Substitutions in an antibody Fv against FK506-binding protein 2

The target is FK506-binding protein 2 from Saccharomycetales: MLSQIWILFTFMVCVIASKSKSDGLKFEITKKIPISKCKLKALPGDMVSVHYTGSLAENGKVFDSSLRRNEPIQFKLGAGQVIAGWEQGITGMCLGEKRTLHIPPELAYGSRGAGGVIPPNAVLDFDVELVDIARN

The starting Fv, with its heavy chain (HC) and light chain (LC) each numbered sequentially: VH: EVQLVQSGAEVKKPGSSVKVSCKASGGNFGSLFISWVRQAPGQGLEWMGVILAIADYINYAQKFQGRVTITADESTSTAYMELSSLRSEDTAVYYCARSSLILKGSFYWGQGTLVTVSS VL: NFMLTQPHSVSESPGKTVTISCTRSSGNIGSSPVQWYQQRPGSAPTTVIYEDNKRPSGVPDRFSGSIDSSSNSASLTISGLKTEDEADYYCQSFDSSTKYWVFGGGTKLTVL

Predicted starting complex, target first:
């Protein structure tokens, strides 16, 4: 009994380690807001306004951007209105912060893809900028 | 609030063309899928094609390939569907519908445009 | 290259529950998201379910959607039926190979 538990635990650790590239969201902060200027951070429940550019990680092809018309997208953070990778990657951003999000398919559109533009099992890159937070 | 407002009803003769407009408000127009769907009298919904302007993506249903042209003008936030070589069986209400890759549940329909093709 | 088959009509009394089926002819119902639209006479369709089981803002929670892989079908369930629910209902999905929208034939719901 103890040996089988040990084997299962070791196998789970090896599986997790071998899948580090697809374990979850990864991101880089591309515009940092100094702590003294970070007056507000995005939290679940906030109405956020976000500028973005989305591309396929495989080939760099842009499939969507708010910058073409300079019109940010608005949504309620934590309400399931956007893909999970956005909810994770935008939560905790300072107002004015920019990030590049590297989103595995399980936090994006999965095996279904989207609209003939996002293929199945696509890894997505998003450049995001938090441009407004409305909180009650 | 997002609205889709379509051009008014048209009466056409067989062999002519019709161009229906669909003006979107309240959103990032280039980032919207705009689909065209028609409904003949007493019939169900029939998909004709889709455009996503930012990606230069256009796809047509095989039935309409060669007769339908879908375009978009981002400066006016307006999509167009042109159907050529009209026949009496093209008499239908033509709808535009929008959806977003980013905003889930953002499926909205225009009010519809009746196109009547009569000899 | 698949079809979505719906019953032509269903009826039920106010306050009761109705289920409208949507059967996919080939491939897997779960391979693409399923939407449901309500269309009242003389009106444009409106979305009542997206991504199999999610409701847009403003749609009452008595509308629910589900997927059943064993019957290769989707279902729209309306509980606590009201007379204003009398409408045509369409399911819709995507064919991943052609990237086409595929609509079901529609179901007329009568509330008696």
């Amino acid at each position: 009994m103890l040996s089988q538990i040990w084997i299962l635990f070791t196998f789970m650790v090896c599986v997790i380690a071998s899948k580090s590239k697809s374990d979850g969201l990864k991101f880089e902060i591309t515009k940092k807001i100094p702590i003294s200027k970070c007056k507000l951070k995005a939290l679940p429940g906030d109405m956020v306004s976000v500028h973005y550019t989305g591309s396929l990680a495989e080939n760099g092809k842009v499939f969507d951007s708010s910058l073409r018309r300079n019109e940010p997208i608005q949504f309620k953070l934590g309400a399931g209105q956007v893909i999970a990778g956005w909810e994770q990657g935008i939560t905790g951003m300072c107002l004015g912060e920019k990030r590049t999000l590297h989103i595995p398919p399980e936090l994006a559109y999965g095996s279904r893809g989207a609209g003939g533009v996002i293929p199945p099992n696509a890894v997505l890159d998003f450049d995001v900028e938090l441009v407004d937070i409305a909180r009650n | 609030e997002v609205q889709l407002v379509q051009s008014g009803a048209e009466v056409k003769k067989p062999g002519s063309s019709v161009k229906v407009s669909c003006k979107a408000s309240g959103g990032n127009f280039g980032s919207l899928f705009i689909s065209w769907v028609r409904q003949a009298p007493g019939q169900g919904l029939e998909w004709m094609g889709v455009i996503l302007a930012i990606a230069d993506y256009i796809n047509y249903a095989q039935k309409f390939q060669g007769r339908v042209t879908i375009t978009a003008d981002e400066s006016t936030s307006t999509a167009y569907m042109e159907l050529s070589s009209l026949r009496s069986e093209d008499t239908a209400v033509y709808y535009c519908a929008r959806s977003s890759l980013i905003l889930k549940g953002s499926f909205y329909w225009g009010q519809g445009t009746l196109v009547t093709v009569s000899s | 290259n698949f079809m979505l088959t719906q019953p032509h009509s269903v009826s039920e009394s106010p306050g009761k529950t109705v289920t409208i089926s949507c059967t996919r002819s080939s491939g897997n119902i779960g391979s693409s998201p399923v939407q449901w639209y309500q269309q009242r006479p003389g009106s444009a369709p409106t979305t009542v379910i997206y991504e199999d089981n999610k409701r847009p803002s403003g749609v009452p929670d008595r509308f629910s959607g589900s997927i059943d892989s064993s019957s290769n079908s989707a279902s729209l369930t309306i509980s606590g039926l009201k007379t204003e629910d009398e409408a045509d209902y369409y399911c819709q999905s995507f064919d991943s190979s052609t990237k086409y929208w595929v609509f079901g034939g529609g179901t007329k719901l009568t509330v008696l």

All structures and binding effects described here are inferred by computation rather than observed in experiments.

1. The first variant is HC S31L, in CDR-H1, where the serine hydrogen bonds to target D64 and to the backbone of target S65. The predicted outcome is a large loss of affinity, and the starting design remains the current lead. The variant cannot be placed reliably on the target. A leucine side chain can make neither hydrogen bond, and it is probably too bulky for this polar spot.

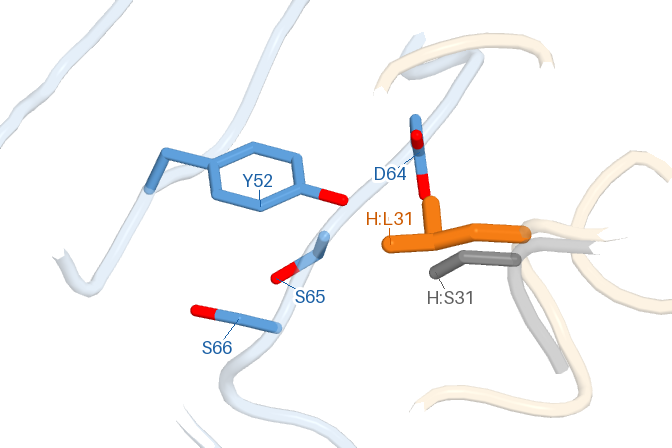
HC S31L near target D64 and S65, with the old side chain in gray, the new one in orange and target residues in blue. Dashes in these pictures mark polar contacts in a single prediction; some don't hold up in repeat predictions, and the text doesn't count them.

2. HC L103Q/K104H changes two neighbors in CDR-H3. HC L103 rests on target I73, while HC K104 lies against target Q81, V82 and I83 and shares a main-chain hydrogen bond with Q81. The change seems to hurt predicted binding badly. No dependable binding mode emerges. Both substitutions put polar groups where aliphatic carbon meets a largely nonpolar surface, which may be the trouble, but their effects cannot be separated.

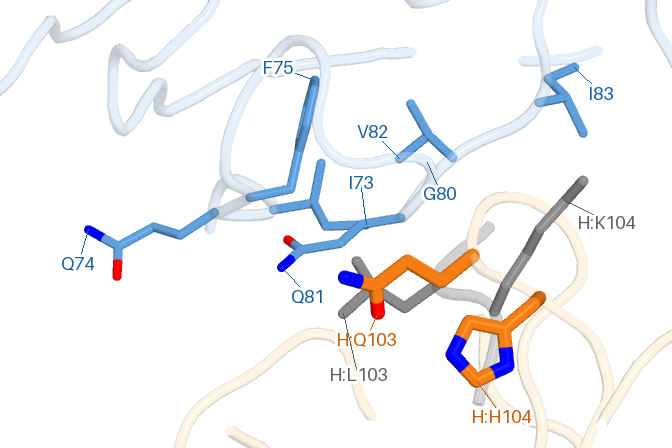
HC L103Q/K104H with target I73, Q81, V82 and I83.

3. LC S32D replaces a CDR-L1 serine that only grazes target R112. After this substitution, the binder is expected to show a large loss in affinity relative to the current lead. One might anticipate a salt bridge, but the aspartate stays as marginal to the arginine as the serine. The contacts do not explain a loss this large.

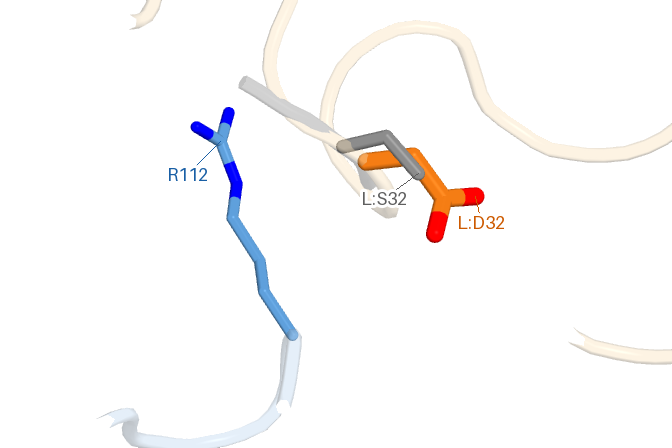
LC S32D beside target R112.

4. LC S32E puts a longer acid in place of the same serine at the edge of target R112. Here the binder ends up with much weaker predicted binding, and its position on the target is uncertain. With both acids faring poorly, extra reach is apparently no remedy, and the site may simply not tolerate a negative charge.

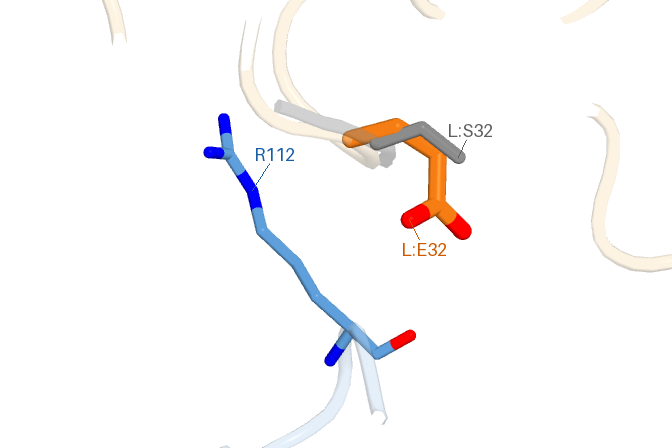
LC S32E beside target R112.

5. HC I102W alters the CDR-H3 residue that sits among target Y52, I73, W86 and F126. In the model, this substitution seems to hurt binding severely, and no trustworthy arrangement of the complex is found. An aromatic pocket might look like a good home for tryptophan, but the rigid indole is probably too large for the space that isoleucine fills.

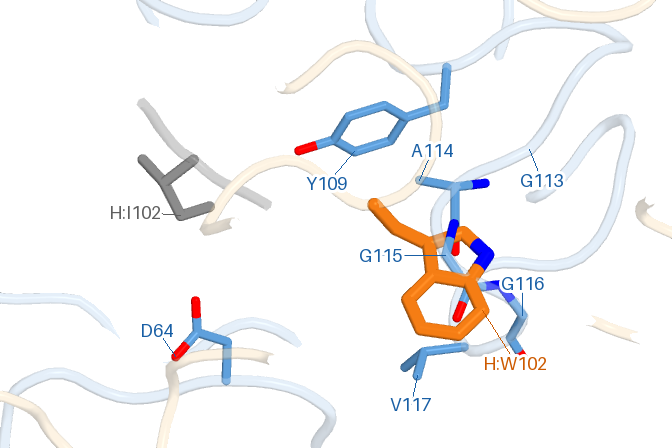
HC I102W with target D64, Y109 and G113 through V117.

6. LC G30D adds a side chain to a CDR-L1 glycine whose backbone hydrogen bonds to target R112. Carrying it, the modelled complex appears less stable than the current lead, which is still the starting design. The backbone bond survives, but no salt bridge forms. The contacts offer no clear cause, though the loop may prefer the conformational freedom of glycine.

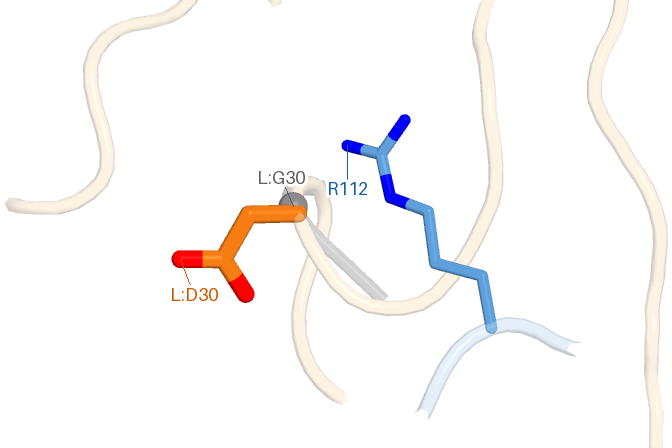
LC G30D beside target R112.

7. HC K104L/LC P33A changes both chains. The lysine lies along target Q81, V82 and I83, and the CDR-L1 proline leans on target R112. The prediction is a gain of affinity, and this variant becomes the current lead. HC L104 keeps the same packing and the main-chain bond to target Q81, while LC A33 makes only glancing contact with the arginine. Leucine plausibly suits the valine and isoleucine surface better than a charged side chain does, but the gain belongs to the pair.

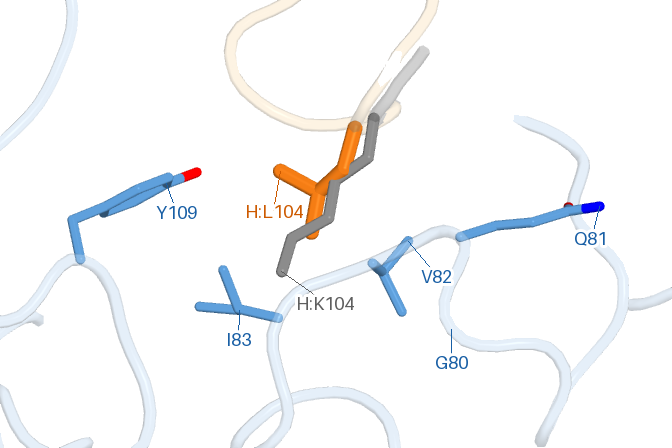
HC K104L with target Q81, V82, I83 and Y109.

8. HC N28S shortens a CDR-H1 residue whose backbone, in the current lead, hydrogen bonds to target E71. The change seems to help predicted binding, so it is carried forward in the current lead. The serine lies against target I73 and Q74 and hydrogen bonds to the Q74 backbone. HC S31 gains hydrogen bonds to target D64 and S65, and HC I54 picks up target V62. In exchange, target R68 loses its hydrogen bond to HC I54 and its packing and salt bridge with HC E74. The smaller residue probably lets CDR-H1 settle more favorably against the target's strands.

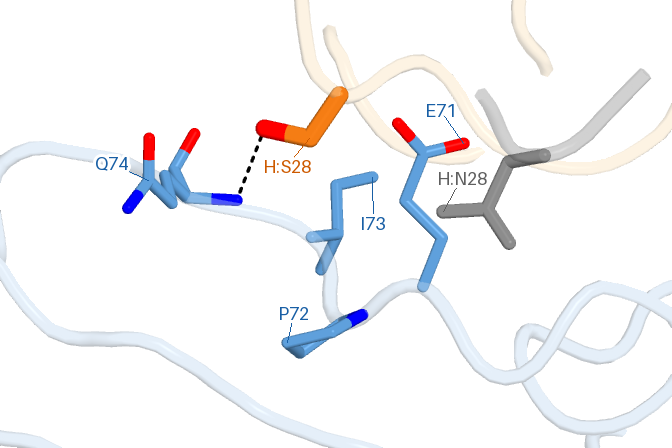
HC N28S with target E71, P72, I73 and Q74.

9. HC I102D puts an acid in place of the isoleucine surrounded by target Y52, I73, W86 and F126. After this substitution, predicted affinity falls far below that of the current lead. There is no reliable structure to inspect, but burying a carboxylate among nonpolar side chains is usually costly. Together with the tryptophan result, this suggests that the pocket selects for both size and hydrophobicity.

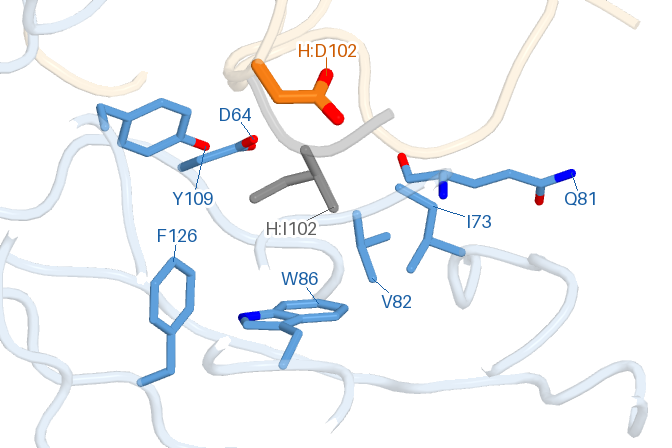
HC I102D with target I73, V82, W86 and F126.

10. HC G27A/Y57P changes a CDR-H1 glycine that brushes target E71 and a CDR-H2 tyrosine that covers target G116 and V117. With this pair, the Fv is predicted to end up binding much worse. Neither new residue holds a lasting contact. HC E74 and HC L101 gain some packing, but HC S31, HC I54 and HC A55 lose contacts with target S65, V62 and K61, respectively. Losing the aromatic ring and constraining the backbone with proline is a likely cause, although the alanine may contribute.

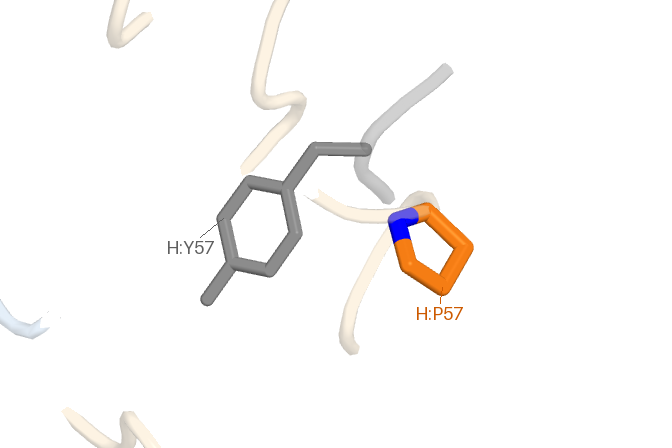
HC Y57P, with no target residue near enough to be drawn.

11. LC D52Y replaces the CDR-L2 aspartate that forms a salt bridge with target R112. This substitution seems to weaken computed binding sharply. The tyrosine hardly engages the arginine, and two heavy-chain contacts with target F63 and D64 also go. HC R98 is no longer close to the like charge of target R69, but any relief is evidently too small. The missing salt bridge is the simplest explanation.

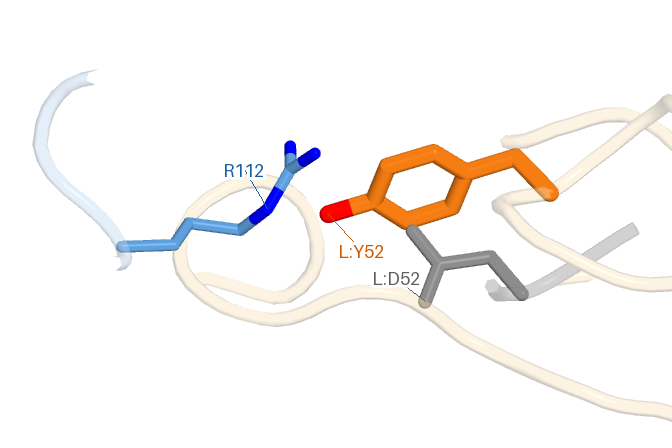
LC D52Y beside target R112.

12. HC G30S adds a small polar side chain where the CDR-H1 glycine only skims target Y52, D64, R69 and I73. With it, the computed complex appears less stable than the current lead. The serine does hydrogen bond to target D64, but HC A55 comes off target F63 and HC L101 comes off target V117. The new bond probably fails to pay for the packing lost elsewhere.

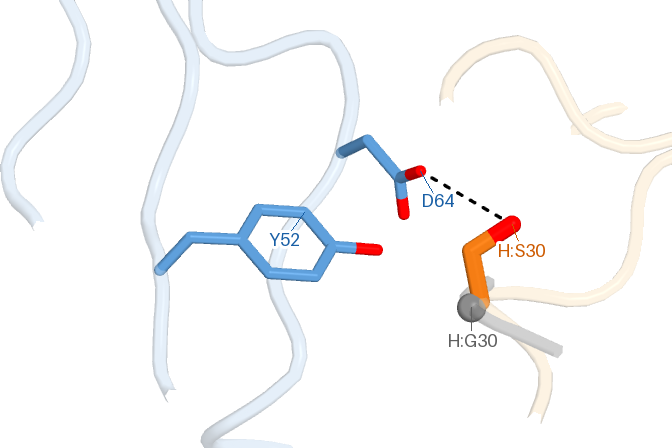
HC G30S with target Y52 and D64.

13. HC S28N/L104K restores two starting residues, replacing the serine on target I73 and Q74 and the leucine on target Q81, V82 and I83. The predicted result is a large loss of affinity against the current lead. HC N28 returns to target E71, and the contacts that HC S31 and HC I54 gain in variant 8 disappear, though HC E74 and HC L101 pick up others. The lysine keeps the leucine's contacts. Only LC P33A remains of the adopted substitutions, so it apparently cannot sustain the lead's advantage alone.

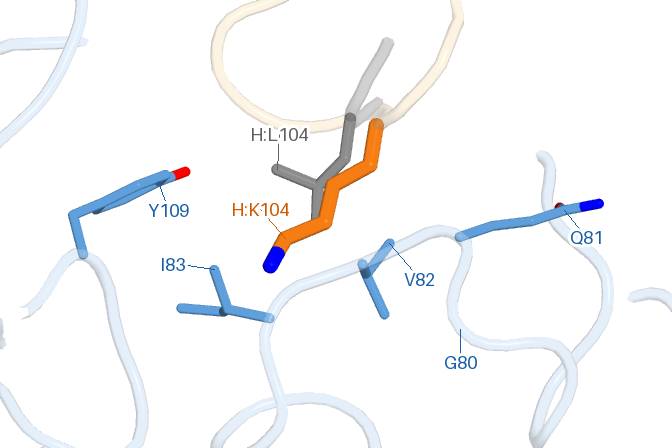
HC L104K with target Q81, V82, I83 and Y109.

14. HC I102L/L104K swaps the isoleucine among target Y52, I73, W86 and F126 for its isomer, and the leucine on target Q81, V82 and I83 for lysine. The binder ends up with weaker predicted binding than the current lead. HC L102 stays in the pocket but no longer reaches target F126, while HC K104 keeps the same partners and some packing shifts elsewhere. A poorer fit in the pocket, the restored charge or both could be responsible.

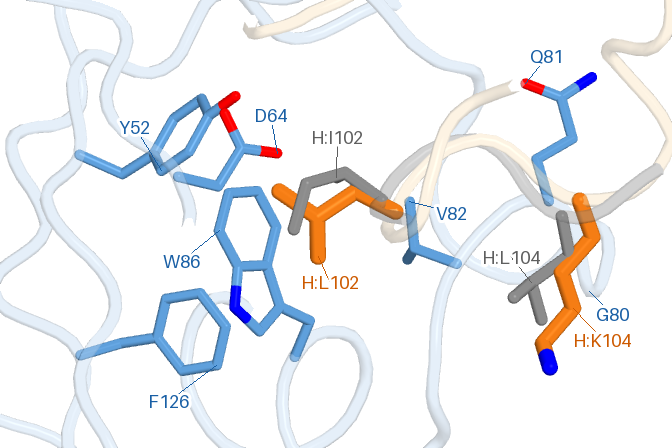
HC I102L/L104K with target Y52, Q81, V82, W86 and F126.

The best design overall is variant 8, which carries HC N28S/K104L and LC P33A and is predicted to bind far better than the starting Fv, with a confidently modelled interface: VH: EVQLVQSGAEVKKPGSSVKVSCKASGGSFGSLFISWVRQAPGQGLEWMGVILAIADYINYAQKFQGRVTITADESTSTAYMELSSLRSEDTAVYYCARSSLILLGSFYWGQGTLVTVSS VL: NFMLTQPHSVSESPGKTVTISCTRSSGNIGSSAVQWYQQRPGSAPTTVIYEDNKRPSGVPDRFSGSIDSSSNSASLTISGLKTEDEADYYCQSFDSSTKYWVFGGGTKLTVL

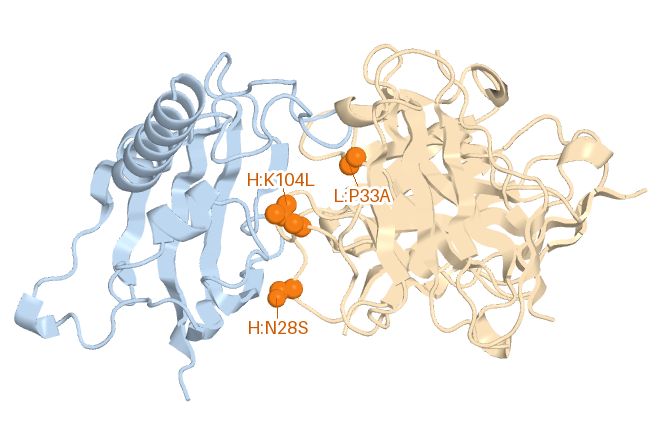
The whole final complex, with the target in pale blue, the binder in pale orange and the side chains that differ from the start as orange spheres.

Against this target, the predictions favor an aliphatic CDR-H3. HC I102 fills the pocket formed by target Y52, I73, W86 and F126, flanked by leucines at HC 101, 103 and 104, although the leucine at HC 104 is only ever tested alongside other changes. In CDR-H1 they favor small residues: serine at HC 28 against target I73 and Q74, glycine at HC 30, and serine at HC 31 to bond with target D64 and S65. Around this core, HC F33, HC Y57 and LC F94 lay aromatic rings on the target loop from G115 to V117, and LC D52 supplies the acid for target R112.

The predictions argue against a bulky aromatic or an acid at HC 102, a large nonpolar residue at HC 31, and giving up the LC D52 salt bridge. Less directly, since these come from paired substitutions, they disfavor polar residues at HC 103 and 104 and proline at HC 57. They also disfavor extra acids at LC 30 and 32, close as those positions are to target R112.